The target is a thioredoxin family protein from Bacillaceae.

Target sequence: MDKVYFYTKENCSLCDDAEAFLEMFQQDYEFEIEKRDIYTNDDWLEKYHLLIPVITIKDIELDCEHVDYGTLQRTIEDNLPIRKR

Starting nanobody, numbered sequentially: QVQLVESGGGSVQAGGSLRLSCAASGNTSSILALGWFRQAPGKEREGVAALDFEEDSTYYADSVKGRFTVSLDNAKNTVYLQMNSLKPEDTALYYCAARVLEYDDDPGRDKARLYWGQGTQVTVSA

Co-folded model of the target and the binder:
Amino acid sequence: MDKVYFYTKENCSLCDDAEAFLEMFQQDYEFEIEKRDIYTNDDWLEKYHLLIPVITIKDIELDCEHVDYGTLQRTIEDNLPIRKR
Amino acid sequence: QVQLVESGGGSVQAGGSLRLSCAASGNTSSILALGWFRQAPGKEREGVAALDFEEDSTYYADSVKGRFTVSLDNAKNTVYLQMNSLKPEDTALYYCAARVLEYDDDPGRDKARLYWGQGTQVTVSA
């Protein structure tokens, strides 16, 4: 199953919005969400502080300026399989 | 729109000190965080220190803990980076950055925007 990496932190309303978008798309597309709290890993914090939410899909990285409903939808549609029901 | 202007860079001998300033102007009421990144030639940009206004907390990279201090002057909308015990490895172009909450009128969705200063060079001689 494909993984989508979600770099986030606690008390981040924009991160919560991004998580909600991912959970909504997960209803129609087949992927796992791997949540990565940047404050638990020094490498993630050094790379991504101020940039969160950051979502990685395949080789594509979307930072806080690019994590919105439309961009995320197009990126998921282009790269992840439709969920079979 | 937010503008960030850095100052205070320069050349110093190892063990020396510098203080960087980052003055924020424009629509500053929606700034969620202010911080410092740095980039040495041929290397990836890395985070140095930041103030997170959502958490009312401060972050420092391990490589600078105990040597660098970030502080804020609210009256001037200016963040400072006090750099002590400087090492040649600290040589880099230092950027101020702001994470700003901005509305997207169409379709009415809130969004974060990143604003970057032009950078200020810090050079530390052995």
């Amino acid at each position: 199953m494909d993984k989508v990496y979600f770099y986030t932190k606690e008390n981040c309303s924009l991160c919560d919005d991004a998580e909600a978008f991912l959970e909504m798309f997960q209803q129609d597309y087949e992927f796992e969400i791997e949540k990565r709290d940047i404050y638990t890993n020094d490498d993630w914090l050094e790379k991504y502080h101020l940039l969160i939410p950051v979502i990685t899909i395949k080789d594509i990285e979307l930072d806080c300026e690019h994590v919105d409903y439309g961009t995320l939808q197009r990126t998921i549609e282009d790269n992840l399989p439709i969920r079979k029901r | 729109q937010v503008q960030l202007v850095e100052s205070g860079g320069g050349s110093v001998q190892a063990g020396g000190s510098l203080r960087l300033s980052c003055a924020a102007s424009g629509n500053t009421s929606s700034i969620l965080a202010l911080g410092w990144f740095r980039q040495a030639p041929g290397k990836e940009r890395e985070g140095v220190a930041a103030l997170d206004f959502e958490e009312d907390s401060t972050y420092y990279a391990d490589s600078v803990k105990g040597r660098f201090t970030v502080s804020l002057d609210n009256a001037k909308n200016t963040v400072y980076l006090q750099m002590n015990s400087l090492k040649p490895e600290d040589t880099a172009l230092y950027y101020c950055a702001a994470r700003v909450l901005e509305y997207d009128d169409d379709p009415g969705r809130d969004k974060a925007r990143l604003y970057w200063g032009q950078g200020t060079q810090v050079t530390v001689s052995a």

All structures and outcomes here come from computed predictions of the interface, not from measurements.

## Variant 1

What does E55L+Y59N, in the nanobody's CDR2, do?

Result: It performs about level with the starting design in silico, so that design remains the template. Leu55 trades glutamate's salt bridge to target Lys9 and hydrogen bond to target Asn11 for packing against target residues 9–11 and Tyr39. Asn59 keeps contact with target Leu45 and hydrogen-bonds to target Tyr39 and His49. Gains and losses may cancel.

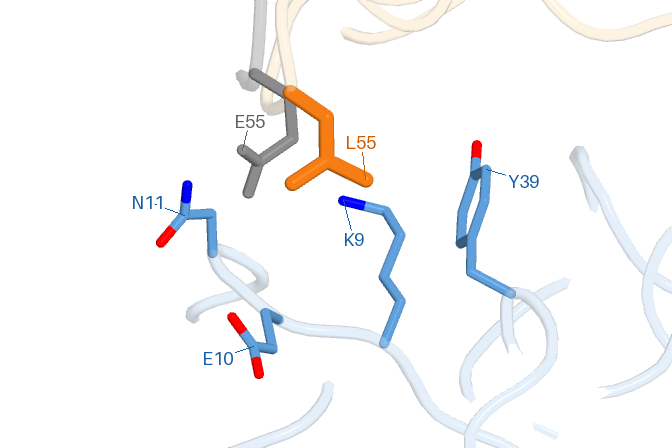
E55L beside target Lys9, Glu10, Asn11 and Tyr39, with the old side chain gray, the new one orange and the target's residues blue. These views use one predicted model apiece and draw its polar contacts as dashes; the description keeps to bonds found in a majority of the models.

## Variant 2

How does R99D+K111V, in CDR3, fare?

Result: The variant underperforms in silico, and no reliable pose emerges. In the template, Arg99 rests on target Leu50 and hydrogen-bonds to the target's Ile52 backbone, while Lys111 binds the target's Glu65 backbone and Asp68. The shorter replacements may not reach these partners.

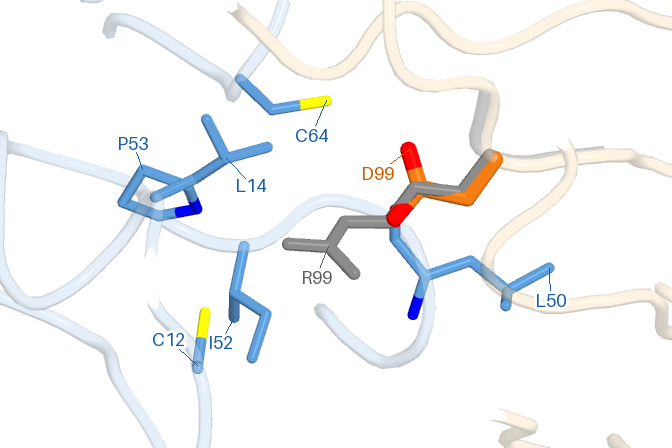
R99D, laid onto the earlier design's pose, near target Leu50 and Ile52.

## Variant 3

What about E55R+L114V, spanning CDR2 and CDR3?

Result: It outperforms the template in silico and replaces it. Arg55 lies against target Lys9 and Tyr39, giving up glutamate's salt bridge, which therefore seems dispensable. The smaller Val114 stops packing against target Cys64 and Glu65, but keeps target Leu51 and the backbone hydrogen bond to Glu65. Binder Arg99 gains a bond to the target's Leu50 backbone, perhaps reflecting a closer fit.

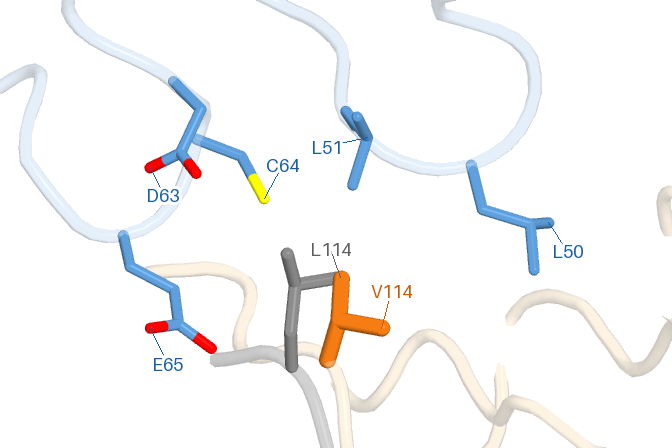
L114V among target Leu50, Leu51, Cys64 and Glu65.

## Variant 4

What happens with R109Q+K111M in CDR3?

Result: This pair outperforms in silico and becomes the template. Arg109 had no stable partner, whereas Gln109 contacts target Phe21 and Asp68 and hydrogen-bonds to the target's Tyr69 backbone. Met111 exchanges lysine's polar bonds for packing along target Glu65, Val67 and Asp68. The broader contact plausibly outweighs the lost salt bridge.

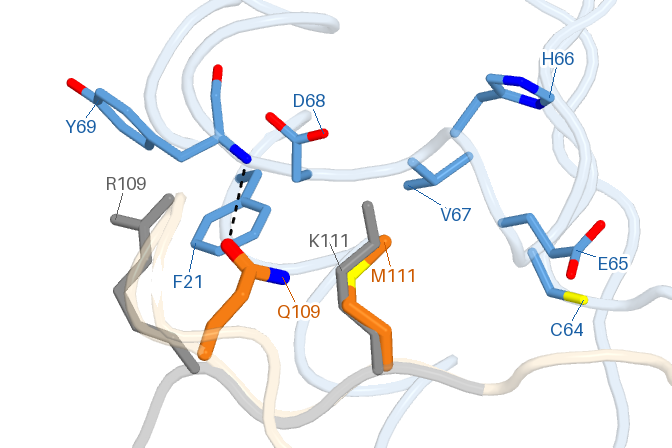
K111M and R109Q beside target Phe21, Glu65, Val67, Asp68 and Tyr69.

## Variant 5

How does D52W+R99L+D110V, across CDR2 and CDR3, compare?

Result: It underperforms badly in silico, with no dependable pose. Asp52 formed a salt bridge with target Lys9 and a hydrogen bond with target Tyr39, and Arg99 bonded to the target's backbone at Leu50 and Ile52. Hydrophobic replacements are ill suited to those roles. Asp110 only grazed target Leu14.

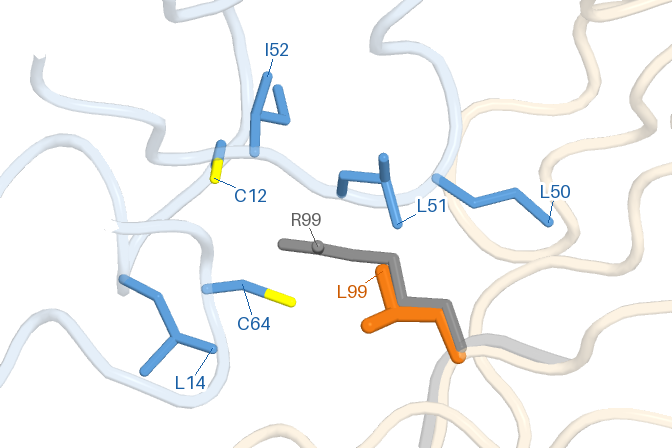
R99L, laid onto the earlier design's pose, near target Leu14, Leu50 and Ile52.

## Variant 6

What follows from R55L+V114G, in CDR2 and CDR3?

Result: In silico it underperforms by a wide margin and cannot be placed confidently. Arg55 lay against target Lys9 and Tyr39, but leucine was tolerated there in variant 1. Suspicion falls more on Gly114, which has no side chain to meet target Leu51 and may loosen the backbone that bonds to target Glu65.

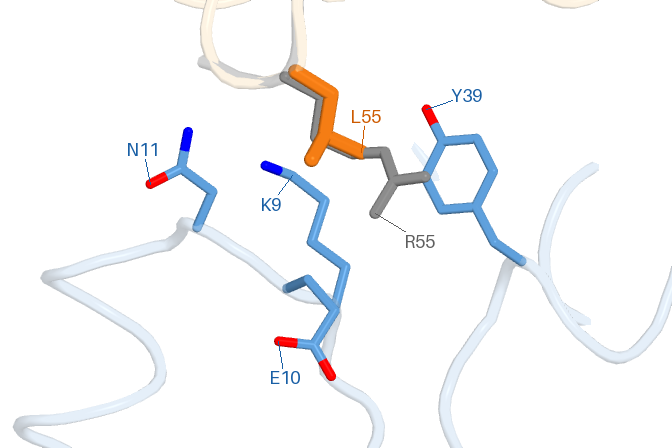
R55L near target Lys9 and Tyr39.

## Variant 7

And A50I+Q109H, in CDR2 and CDR3?

Result: The template stays, as this variant underperforms in silico. Ile50 presses on target His49, which alanine only brushed, but His109 loses glutamine's hold on target Phe21, Asp68 and Tyr69. The framework's contacts with target Glu46 also disappear, suggesting that the binder shifts.

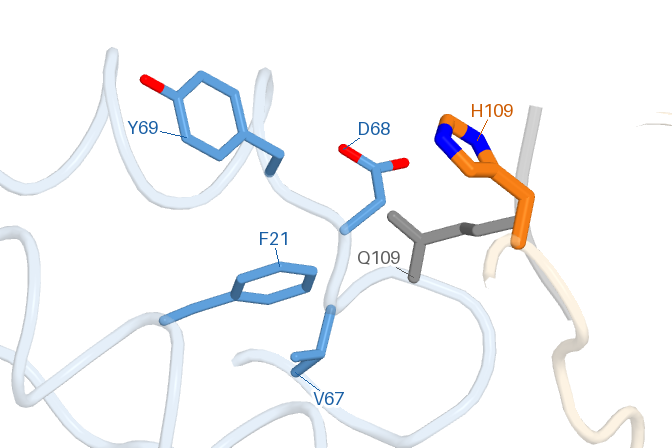
Q109H near target Phe21, Asp68 and Tyr69.

## Variant 8

What is the effect of G35I+Y59H, in CDR1 and CDR2?

Result: It underperforms heavily in silico, leaving the pose uncertain. Gly35 sat just within reach of target Leu50, so isoleucine may crowd that spot. Tyr59 covered target Leu45 and His49, though its earlier replacement by asparagine was tolerated.

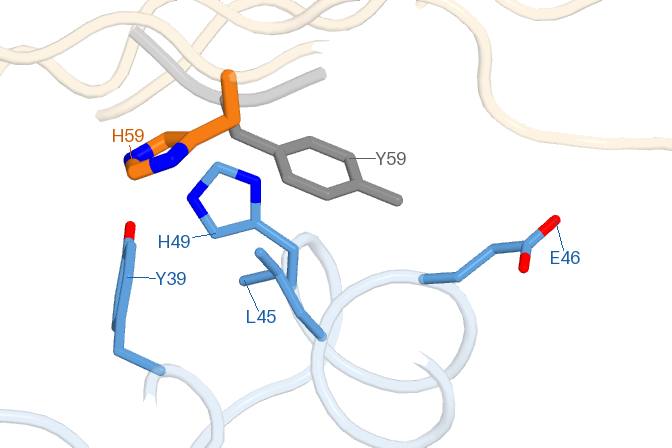
Y59H near target Leu45 and His49.

## Variant 9

How does G35T+A112L, in CDR1 and CDR3, turn out?

Result: This variant greatly underperforms in silico and has no convincing pose. Both changes add bulk where small residues met the target: Gly35 beside its Leu50, and Ala112 against its Cys64. Either site could be short of room.

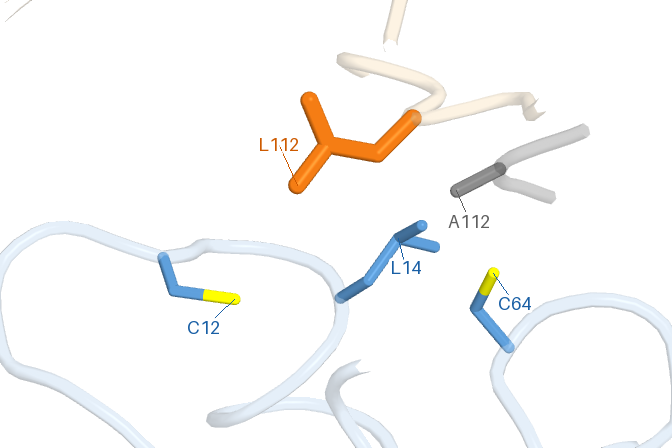
A112L near target Cys12, Leu14 and Cys64.

## Variant 10

Where does G35P+M111V, in CDR1 and CDR3, land?

Result: It underperforms severely in silico, without a trustworthy pose. Proline may distort the strand at position 35, near target Leu50. Short, branched valine probably cannot follow methionine along target Glu65, Val67 and Asp68.

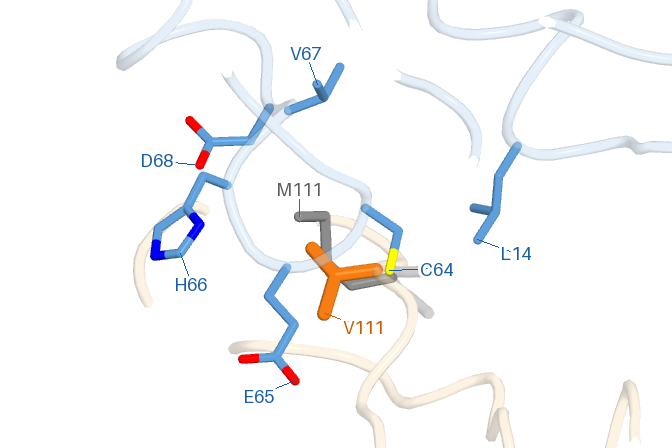
M111V beside target Glu65, Val67 and Asp68.

## Variant 11

What comes of R55K+L101I, in CDR2 and CDR3?

Result: The pair underperforms sharply in silico. Lys55 still meets target Lys9 and Tyr39, and Ile101 still meets target Leu14. Elsewhere, binder Arg99 loses its bond to target Leu50, and binder Pro107 and Gln109 slip off target Asp68 and Phe21, respectively. The contacts at the changed positions do not explain so large a drop.

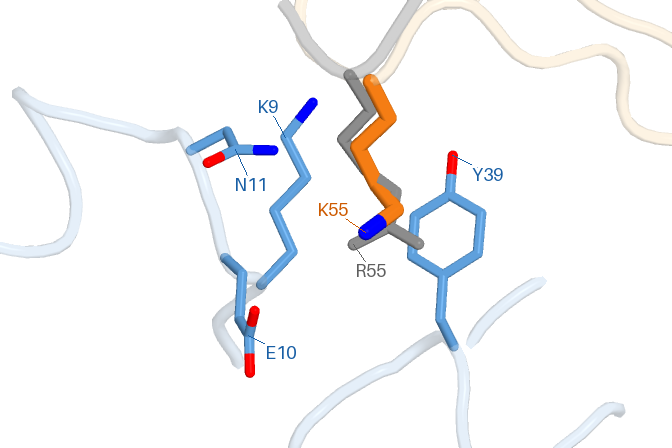
R55K beside target Lys9 and Tyr39.

## Variant 12

How about D52A+A97V, in CDR2 and CDR3?

Result: It underperforms by a long way in silico, and its placement is unreliable. Ala52 cannot reproduce aspartate's bonds to target Lys9 and Tyr39. Val97 adds bulk where alanine just skimmed target Leu50, which may also contribute.

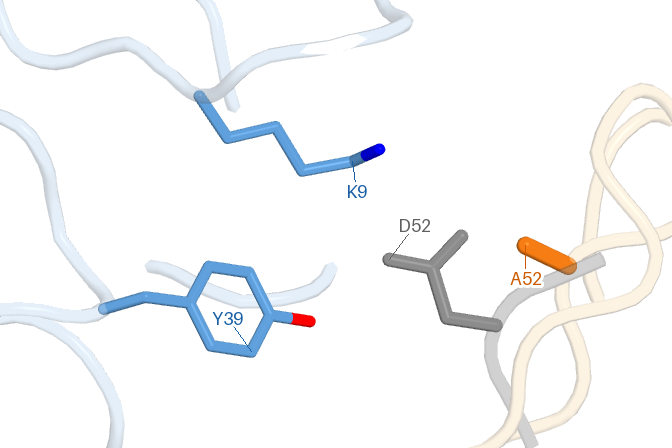
D52A near target Lys9 and Tyr39.

## Variant 13

What does S57I+R113K, in CDR2 and CDR3, bring?

Result: It outperforms in silico and is the new template. Ile57 settles against target Tyr39, which serine hardly reached, and a hydrophobic side chain should suit that aromatic ring. Lys113 still contacts target Glu65, though without arginine's salt bridge. Binder Arg55 also extends to target Glu10 and Asn11.

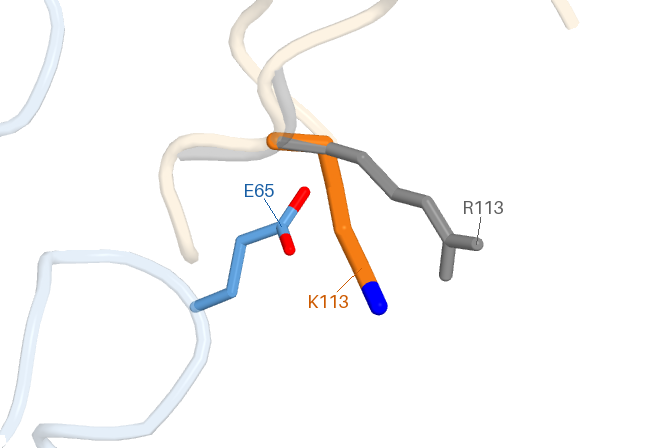
R113K beside target Glu65.

## Variant 14

How does E54D+R55T+Y59G, all in CDR2, perform?

Result: In silico it underperforms drastically, with no credible pose. Every change shortens a contacting side chain: Glu54 paired with target Lys9, Arg55 spanned target residues 9–11 and Tyr39, and Tyr59 covered target Leu45 and His49. The loop may simply lose too much reach.

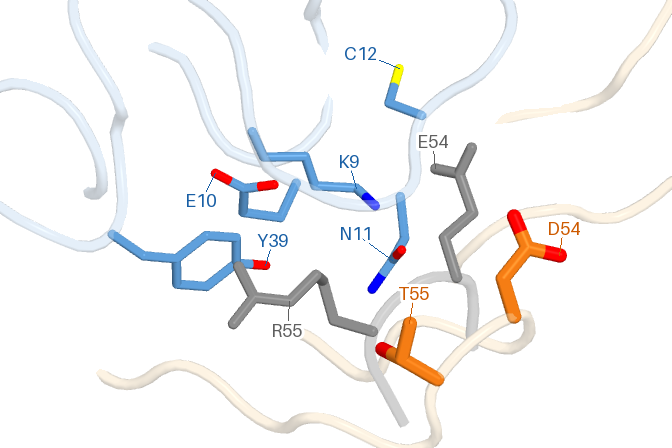
R55T and E54D near target Lys9, Glu10, Asn11 and Tyr39.

## Variant 15

What of Y59R+E102Y+D110F, across CDR2 and CDR3?

Result: The variant outperforms the template in silico and takes its place. Arg59 keeps target Leu45 but leaves target His49, while binder Asp52 gains packing with target Lys9 and Tyr39. Position 102 still has no stable partner, and position 110 still only grazes target Leu14. These contacts explain little, though a more positive binder may suit this acidic target.

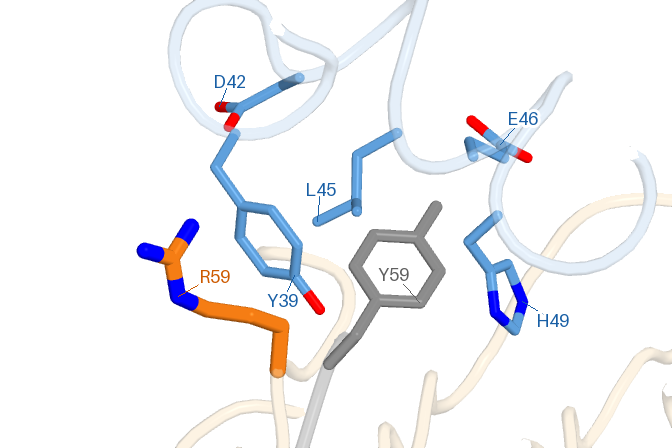
Y59R near target Asp42, Leu45, Glu46 and His49.

## Variant 16

What happens with I57S+R99N, in CDR2 and CDR3?

Result: It underperforms markedly in silico. Ser57 hydrogen-bonds to target Tyr39 instead of packing against it. Asn99 bonds to the target's Leu50 backbone, but loses arginine's packing on target Leu50 and Ile52 and its bond to the latter. Hydrogen bonds alone seem a poor substitute for that buried surface.

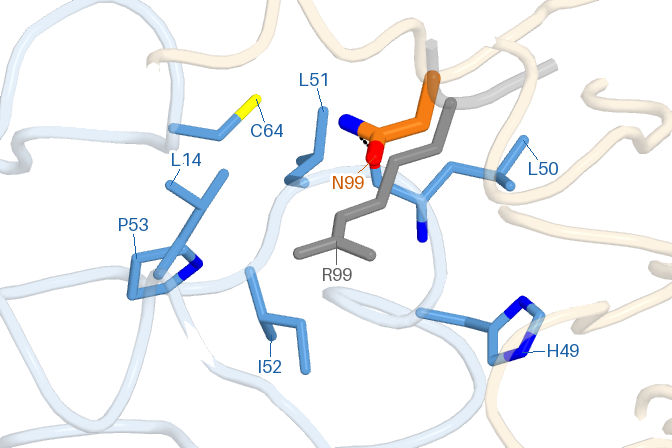
R99N near target Leu50 and Ile52.

## Variant 17

How does D56G+P107A, in CDR2 and CDR3, fare?

Result: This pair outperforms in silico and is carried forward as the template. Position 56 has no lasting contact before or after, and Ala107 meets target Asp68 as proline did. Binder Gln109 and Met111 gain contacts with target Val67, while binder Arg55 loses a salt bridge to target Glu10. Added flexibility may let the loops settle.

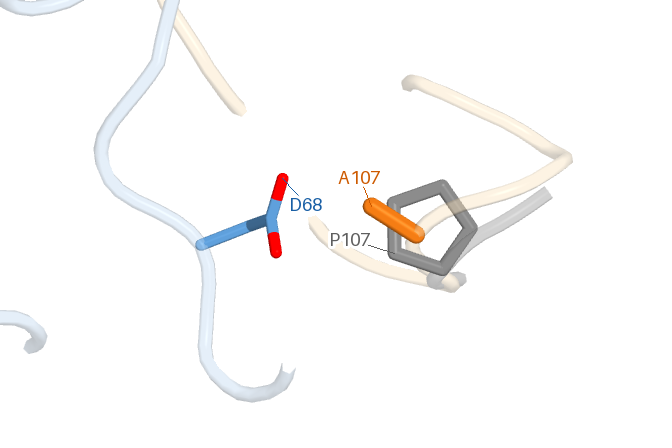
P107A beside target Asp68.

## Variant 18

What does R99Q+A107V, in CDR3, do?

Result: It underperforms the template in silico. Gln99 removes a positive charge near target Lys9 and bonds to the target's backbone at Leu50 and Ile52, but no longer packs against Ile52. Val107 still touches target Asp68. Binder Gln109 loses its bond to target Val67 and binder Met111 leaves target Glu65, so CDR3 may sit less snugly.

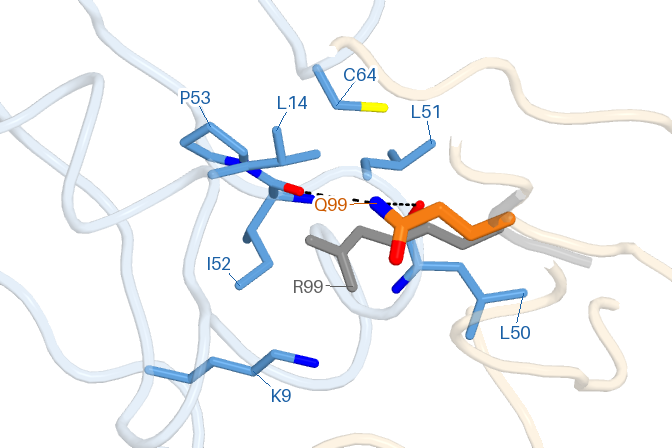
R99Q near target Lys9, Leu50 and Ile52.

## Variant 19

How does D52H+I57Q+A107G, across CDR2 and CDR3, compare?

Result: In silico the variant underperforms by a large margin. His52 keeps the hydrogen bond to target Tyr39 but not the salt bridge to target Lys9, which binder Glu54 also loses. Gln57 leaves target Tyr39, and Gly107 leaves target Asp68. Both loops appear to lose their grip.

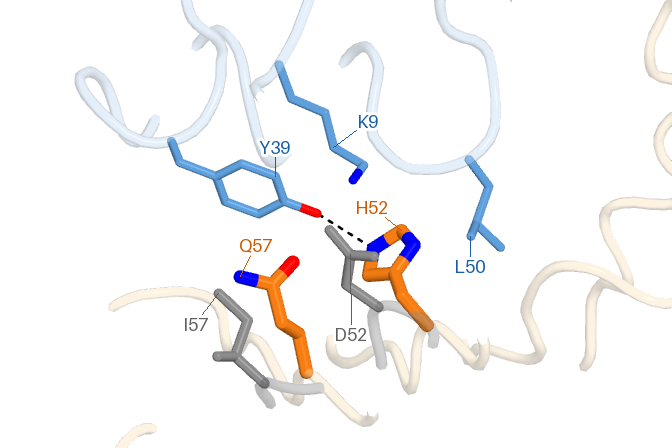
D52H and I57Q near target Lys9 and Tyr39.

## The overall best

Variant 17 is the best design. It far outperforms the start in silico, with a confidently predicted interface, and carries E55R+D56G+S57I+Y59R+E102Y+P107A+R109Q+D110F+K111M+R113K+L114V.

Final sequence: QVQLVESGGGSVQAGGSLRLSCAASGNTSSILALGWFRQAPGKEREGVAALDFERGITRYADSVKGRFTVSLDNAKNTVYLQMNSLKPEDTALYYCAARVLYYDDDAGQFMAKVYWGQGTQVTVSA

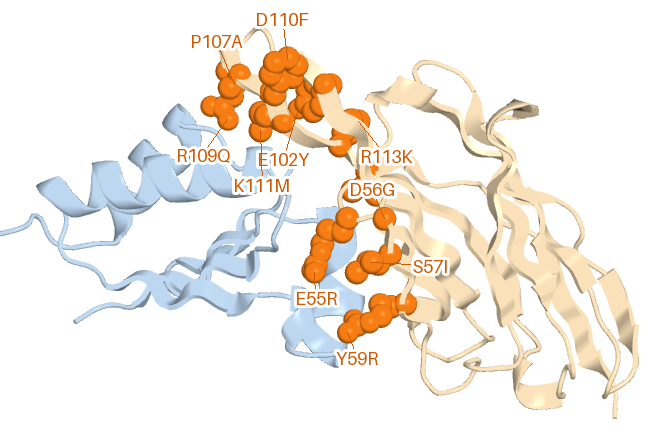
The final complex, with the target pale blue, the binder pale orange and the side chains that differ from the start as orange spheres.

## What does this target want?

Changes always came in groups, so preferences at single positions are inferences. In CDR2, the predictions favor acidic Asp52 and Glu54 facing target Lys9, with long Arg55 and hydrophobic Ile57 against target Tyr39. Position 59 accepts several side chains that reach target Leu45.

In CDR3, they favor Arg99, which combines packing on target Leu50 and Ile52 with backbone hydrogen bonding, and Leu101 against target Leu14. Along target residues 64–69, they favor small Ala107 and Ala112, hydrogen-bonding Gln109, long nonpolar Met111 and compact Val114, whose backbone bonds to target Glu65. Salt bridges to this stretch appear optional.

The predictions disfavor replacing binder Gly35, Asp52 or Arg99, placing valine at 111, and stripping positions 59, 107 or 114 down to glycine.